# Designing a nanobody against a phage head-tail connector

The target is a phage gp6-like head-tail connector protein.

Target sequence: MTVTDTLSQADELRLNTISDEQKAAWVIGLDQQIGERIDMASYIHSWPAGDGELLLPAPYDRVYVLYLCSQIDYYNNETALYGNDKAVYDEAMSEAMAWWRRQHCPDDTGNVQVMG

Starting nanobody, numbered sequentially rather than by an antibody scheme: EVQLVESGGGLVQPGGSLRLSCAASDYISSFDFMGWYRQAPGKGREFVAAIKEDGKTDYADSVKGRFTISRDNSKNTVYLQMNSLRAEDTAVYYCAADRGGDPFSDYWGQGTQVTVSS

The predicted pose of the binder on its target:
Amino acid sequence: MTVTDTLSQADELRLNTISDEQKAAWVIGLDQQIGERIDMASYIHSWPAGDGELLLPAPYDRVYVLYLCSQIDYYNNETALYGNDKAVYDEAMSEAMAWWRRQHCPDDTGNVQVMG
Amino acid sequence: EVQLVESGGGLVQPGGSLRLSCAASDYISSFDFMGWYRQAPGKGREFVAAIKEDGKTDYADSVKGRFTISRDNSKNTVYLQMNSLRAEDTAVYYCAADRGGDPFSDYWGQGTQVTVSS
């Protein structure tokens, strides 16, 4: 999934007038914060010129669209919609982080920061 | 790390009232969004009520007119006043908070049980 893909999917789900630059900045920010949590550098630093594949693969890349939809609803002061989005996003992100931890040292109970 | 602690749950008869509290370990004025969710046995967690930093409130349709969310910044506490309680309101109630632009600032309490039974 790319930043452009994320924007397209969120715009199909949420009619909005927010600039593509602002929405892209939110998605790039999320990917960078994910990278910090999984100890990987995000590849994406700008849009559209620097667009490319976001860190999480399918099906865990769903967090990007869910997050962007939540930010659109928050920006538009849709408080009840945001409340529902937050619950769905939190669950999806929790699943993605759990999947990542299983991929990295499923048999070792030691420090997960060490990858050879 | 922010902690949210719910209290005020209990057993109440239909038509009764309860007031839930959610105490935060940090200033609640620092959150963009605070809200209440509930989860009945065998069901998913559902949105109940929310209050934003500007004081705007919103509610699930199933509780409008019966429940009121409020906050007291001096006590770092968010309240849920629940009136005209019904059996279908039986659930574990969770407090949640976030800082809207931070995707990892989502905080959840451990929950308080509300049981509505005759």

Nothing here is measured in the lab: all structures and all effects on binding are a model's predictions.

## CDR1, CDR2 and the base of CDR3

The first design combines D58Q and A97Q. The binder's D58, in CDR2, rests against target T79 and A80 and hydrogen bonds to the A80 backbone, while A97 in CDR3 only grazes target K86. The pair is predicted to weaken binding. Q58 hydrogen bonds to the same target residues, but Q97 finds no steady partner, and the binder's F33 and Y37 lose contacts around target G83. The longer side chains may unsettle that patch. The starting nanobody remains the parent, the best design so far.

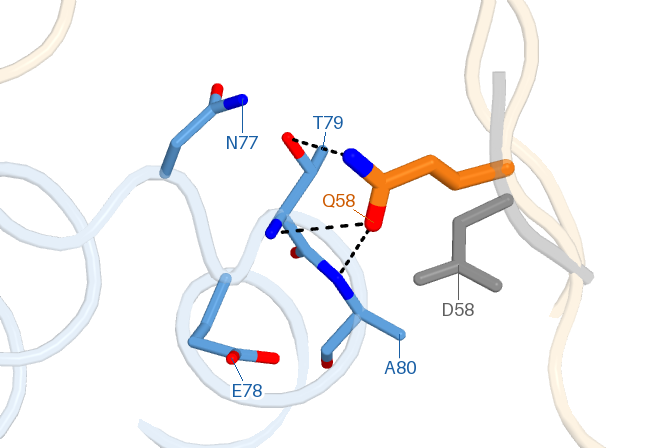
D58Q near target N77, T79 and A80, with the old side chain in gray, the new one in orange and target residues in blue. Only one of the repeated predictions is pictured each time, with dashes for its possible hydrogen bonds; only those that persist from model to model count as bonds in the text.

Next come F33D and D98Y. F33, in CDR1, lies against target T79, Y82, G83 and K86, and D98, in CDR3, touches target K86 and hydrogen bonds to Y82. Our model estimates that these substitutions greatly diminish binding. It cannot place the variant reliably, so there are no new contacts to interpret.

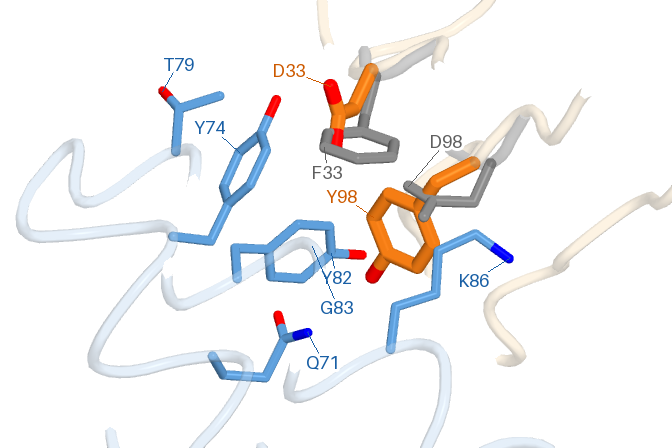
F33D and D98Y, laid onto the parent's pose, near target Y74, T79, Y82 and K86.

Another design pairs F33V with A97D, replacing the same ring and the alanine at the edge of target K86. These substitutions severely compromise predicted affinity, and again no dependable binding arrangement emerges. Both this design and the previous one remove F33, which suggests that the ring matters, though neither isolates it.

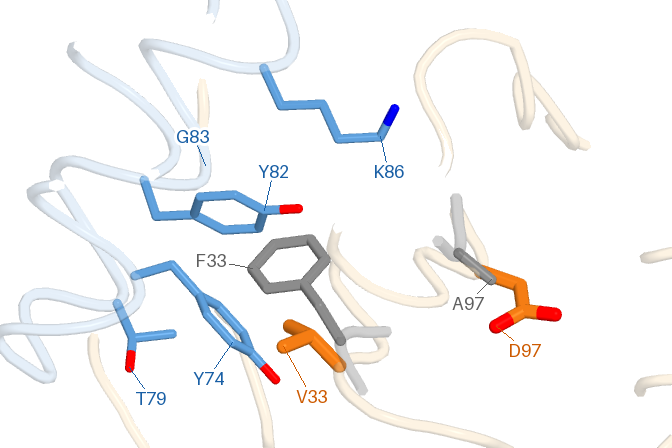
F33V and A97D near target T79, Y82, G83 and K86.

Y107D changes a CDR3 tyrosine that has no lasting contact with the target. The modelled interaction benefits, and this design becomes the parent. D107 makes no steady contact either. Beside it, the binder's W108 gains contact with target A87, while its D106 loses a salt bridge to target K86. These shifts do not clearly explain the gain.

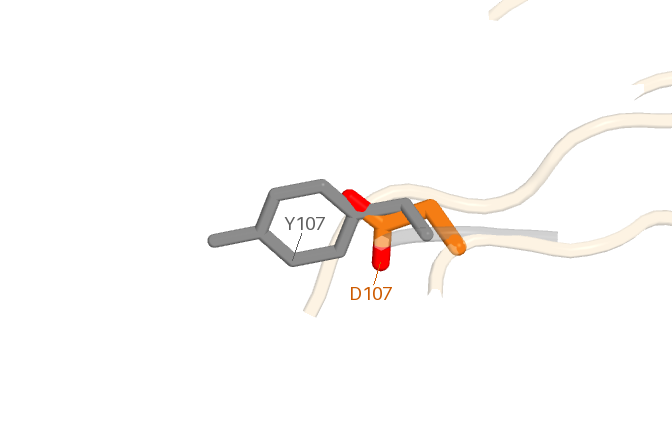
Y107D, with no target residue close enough to be drawn.

## Around target Y74, T79 and Y82

K52L and G100V arrive together. K52, in CDR2, leans on target Y74 and T79 and hydrogen bonds to N77, while G100, in CDR3, only brushes target Y74 and Y82. The pair is predicted to strengthen binding, and both substitutions join the parent. L52 keeps the T79 contact without the hydrogen bond, and V100 settles against both tyrosines. Covering those rings with a nonpolar side chain is a plausible source of the gain, but the two effects cannot be separated.

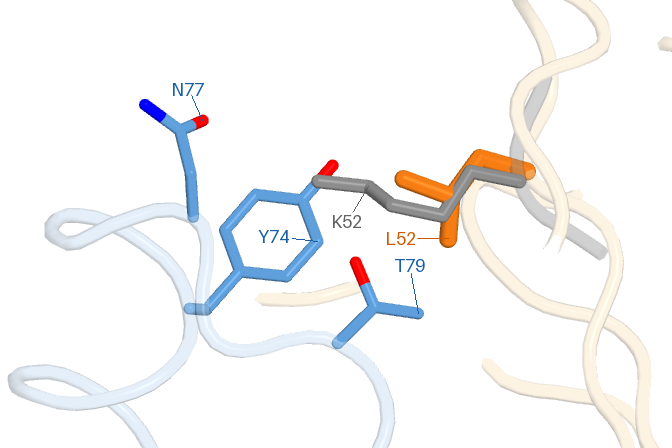
K52L near target Y74, N77 and T79.

The next design makes D58M and V100L. The binder's D58 still touches target T79 and hydrogen bonds to the A80 backbone, and its V100 sits against target Y74 and Y82. Our model estimates that binding diminishes sharply. L100 reaches both tyrosines, but M58 retains only the T79 contact, so losing the hold on A80 may be the cost.

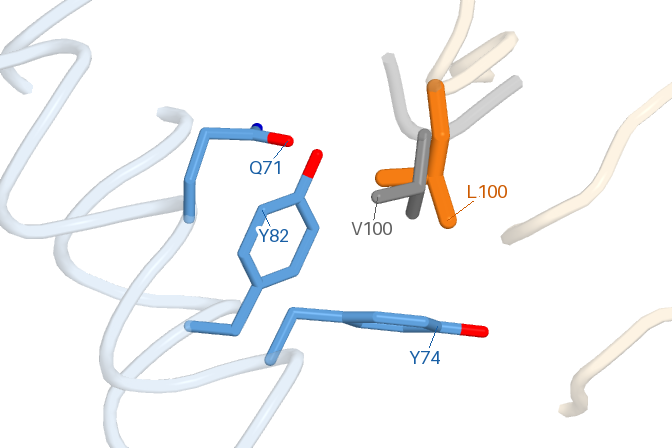
V100L, made alongside D58M, near target Q71, Y74 and Y82.

V100L alone lengthens the side chain facing those tyrosines and leaves D58 in place. The substitution spares predicted affinity without improving it, so the parent keeps valine. Leucine touches the same rings, and either side chain seems to suit them. This points to D58M as the likely cause of the previous drop.

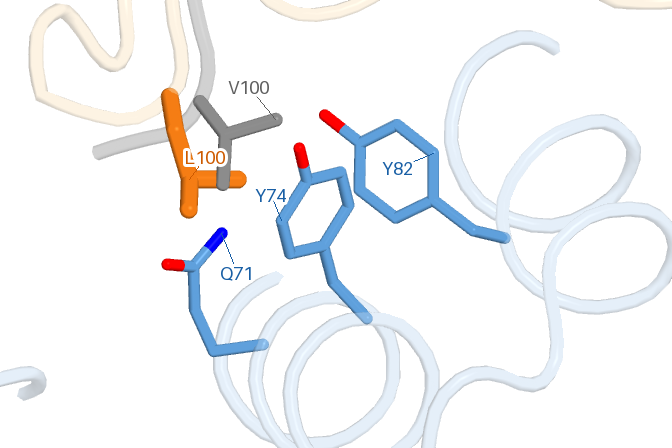
V100L alone, near target Q71, Y74 and Y82.

G101S adds a small polar side chain in CDR3, where glycine skims target Q33, Y67 and Q71. The computed interaction is essentially unaffected, and glycine stays. Serine makes only glancing contact with Q33 and Y67, perhaps because it is too short to reach further.

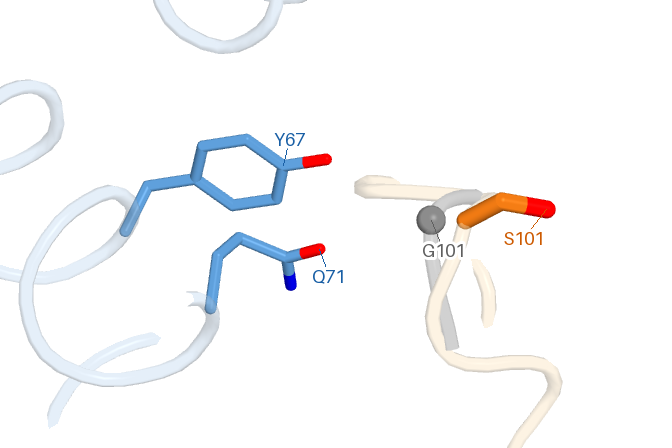
G101S near target Y67 and Q71.

L52R comes paired with the reversion D107Y. The binder's L52 rests on target T79, and its D107 has no stable partner. Together the substitutions leave predicted binding about unchanged, and neither is kept. R52 stretches across target Y74, N77 and T79, hydrogen bonding to N77 and the Y74 backbone, while the binder's W108 loses its hold on target A87 and D90. Since Y107D helps on its own, a gain from arginine could be masking a loss from the reversion.

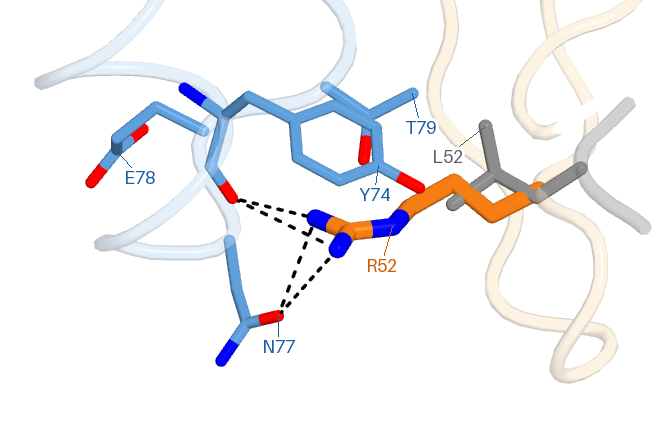
L52R near target Y74, N77, E78 and T79.

L52Y puts an aromatic ring in place of the leucine on target T79. Our model estimates no real change in binding, so leucine stays. Y52 touches target Y74, T79 and Y82 and hydrogen bonds to the T79 backbone. The binder's K56, D58 and W108 also gain contacts, while its F47 loses target A80. Position 52 appears tolerant, and extra contacts do not by themselves make a better design.

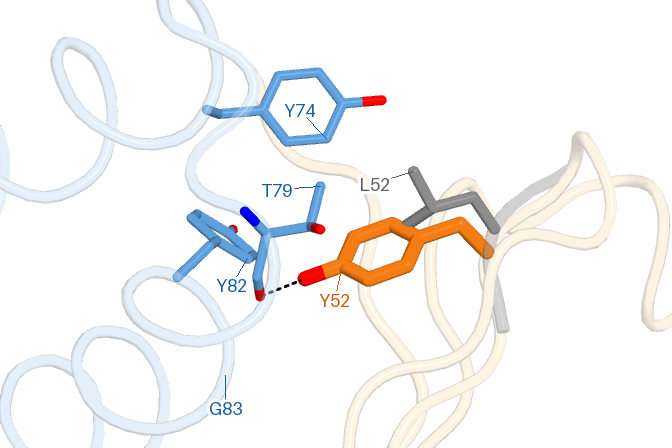
L52Y near target Y74, T79, Y82 and G83.

## CDR3 along the target's helices

G101F and D106S both alter CDR3. G101 has only fleeting contact with target Q33, Y67 and Q71, and D106 sits against target D90, putting negative charges side by side. The pair boosts predicted affinity and is carried into the parent. F101 lies against target W26, Q71 and Y74, and S106 hydrogen bonds to target K86 and D90. The ring may fill an aromatic patch that glycine leaves open, and serine probably relieves charge repulsion. Either or both could account for the gain.

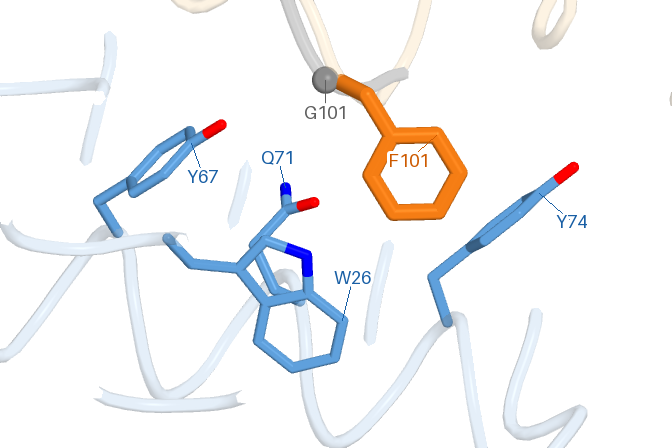
G101F near target W26, Y67, Q71 and Y74.

Y59I and F101E follow. Y59, in CDR2, just grazes target A80, while the binder's F101 covers target W26, Q71 and Y74. The modelled interaction suffers. I59 has no steady contact, and E101 only skims target Q33, Y67 and Q71. The binder's D58 and F104 also lose some packing. A carboxylate is probably a poor replacement for a ring on this patch, although Y59I may contribute.

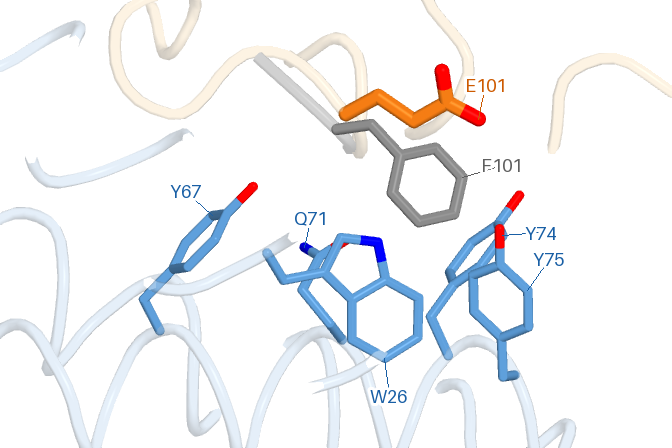
F101E near target W26, Y67, Q71 and Y74.

Another CDR3 design combines D98L and F104L. In this parent, D98 hydrogen bonds to target Y82 and forms a salt bridge with K86, and F104 nestles among target Q33, I34, R37, M93 and M97. The pair is predicted to weaken binding greatly. L98 touches K86 but can make neither polar bond. L104 gains a hydrogen bond from its backbone to R37 but no longer reaches I34 or M97. Lost charge pairing and a less completely filled hydrophobic site may both play a part.

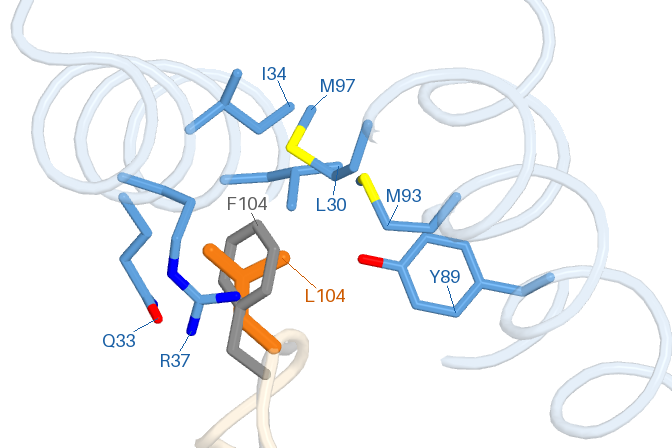
F104L among target Q33, I34, R37, M93 and M97.

F101H swaps the ring on target W26, Q71 and Y74 for a smaller, more polar one. Our model estimates that binding hardly changes, and the parent keeps phenylalanine. H101 hydrogen bonds to target Q71 and, through its own backbone, to target Y67. These bonds may make up for the lost packing.

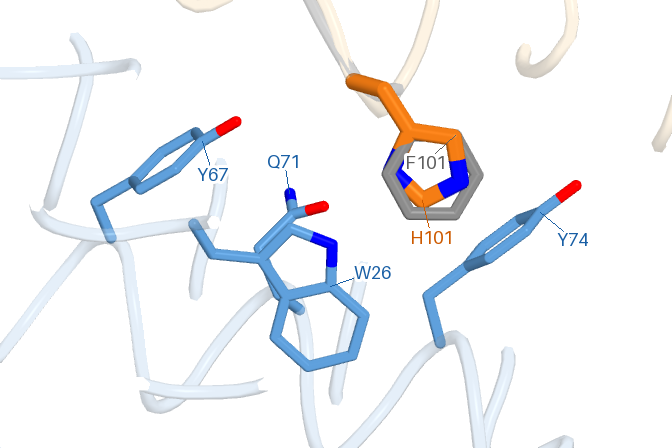
F101H near target W26, Y67, Q71 and Y74.

## The helix face at target Y82 and the neighbouring loop

D98M replaces only the binder aspartate that bonds to target Y82 and K86. The substitution compromises predicted affinity. Methionine touches both residues but supplies neither the hydrogen bond nor the salt bridge, and the binder's F33 and F101 lose contact with target K86 and Y74, respectively. The site seems to prefer a small acidic group, which also fits the designs containing D98Y and D98L.

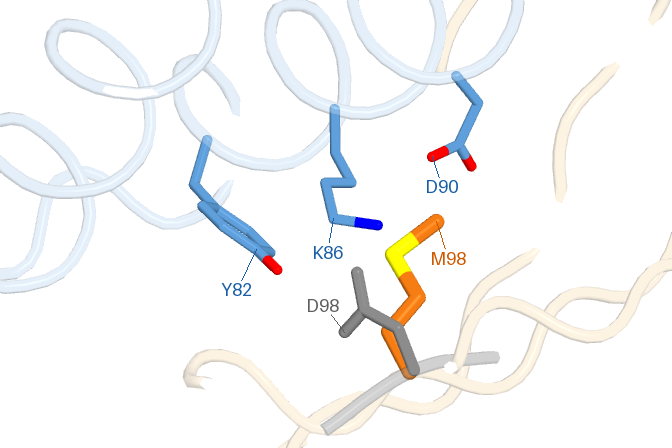
D98M near target Y82, K86 and D90.

F33L changes the CDR1 ring that spans target Y82, G83 and K86. The computed interaction suffers. Leucine keeps only the Y82 contact. Because G83 has no side chain, it probably leaves a shallow spot on the helix that a broad, flat ring covers better, consistent with the designs containing F33D and F33V.

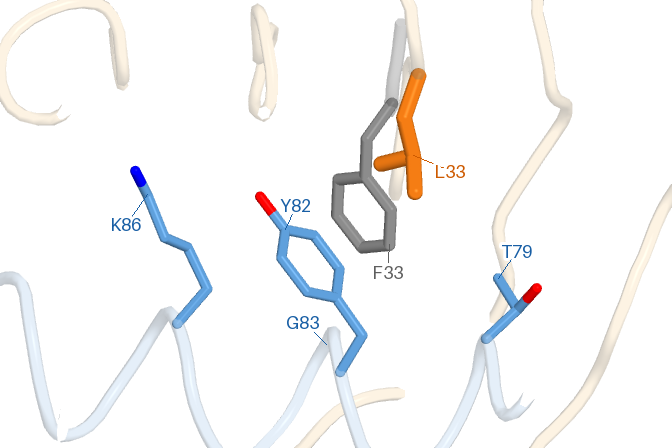
F33L near target T79, Y82, G83 and K86.

K56H alters a CDR2 lysine that only brushes N77 in a target loop. It leaves predicted binding about unchanged and is not kept. H56 rests on target T79, a contact that appears to add little.

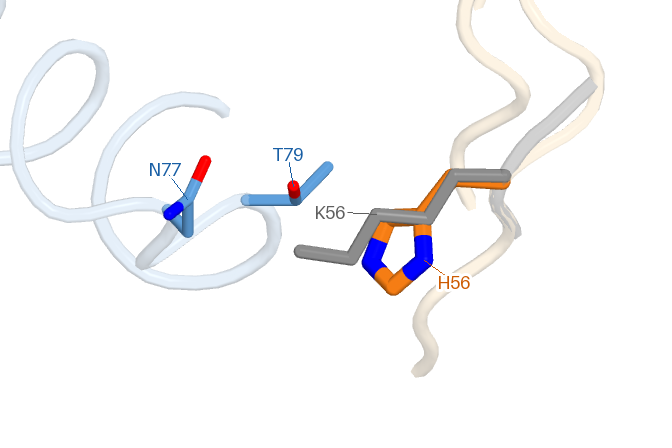
K56H near target N77 and T79.

## The whole interface

The best design overall carries K52L, G100V, G101F, D106S and Y107D. It is predicted to bind far better than the starting nanobody, and the model is confident in its interface.

Final sequence: EVQLVESGGGLVQPGGSLRLSCAASDYISSFDFMGWYRQAPGKGREFVAAILEDGKTDYADSVKGRFTISRDNSKNTVYLQMNSLRAEDTAVYYCAADRVFDPFSSDWGQGTQVTVSS

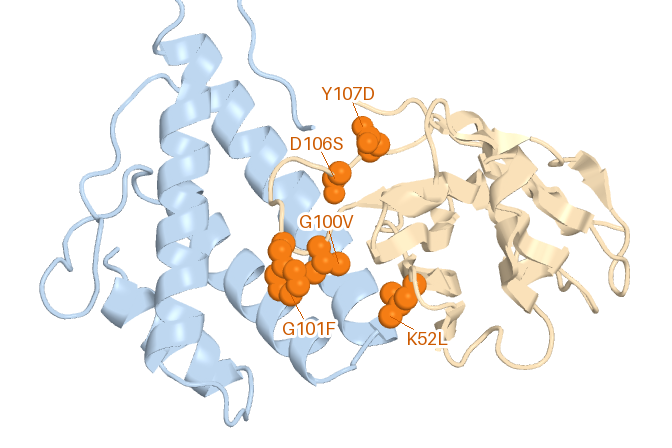
The final complex, with the target in pale blue, the binder in pale orange and the side chains that differ from the start as orange spheres.

The predictions favor a binder that holds the target helix around Y82 with an aromatic ring at position 33 and aspartates at 58 and 98. D58 bonds to the backbone of target A80, and D98 to target Y82 and K86. The binder's framework residues Y37, F47 and W108 line the same helix, and its P103 meets target L30, Q33 and Y67, though none of these is varied here.

In CDR3, the favored designs have valine or leucine at 100 against target Y74 and Y82, phenylalanine or histidine at 101 beside target Q71, and phenylalanine at 104 reaching target I34, M93 and M97. They also have a neutral serine at 106 next to target D90. The evidence at 104 and 106 comes only from paired substitutions, and the predicted benefit of aspartate at 107 has no clear structural explanation. Binder positions 52 and 56 allow some freedom.

The predictions argue against shrinking the binder's F33 or trading D98 for a hydrophobic residue. Less directly, they also disfavor replacing D58, shrinking F104, or placing a negative charge at 101 or 106.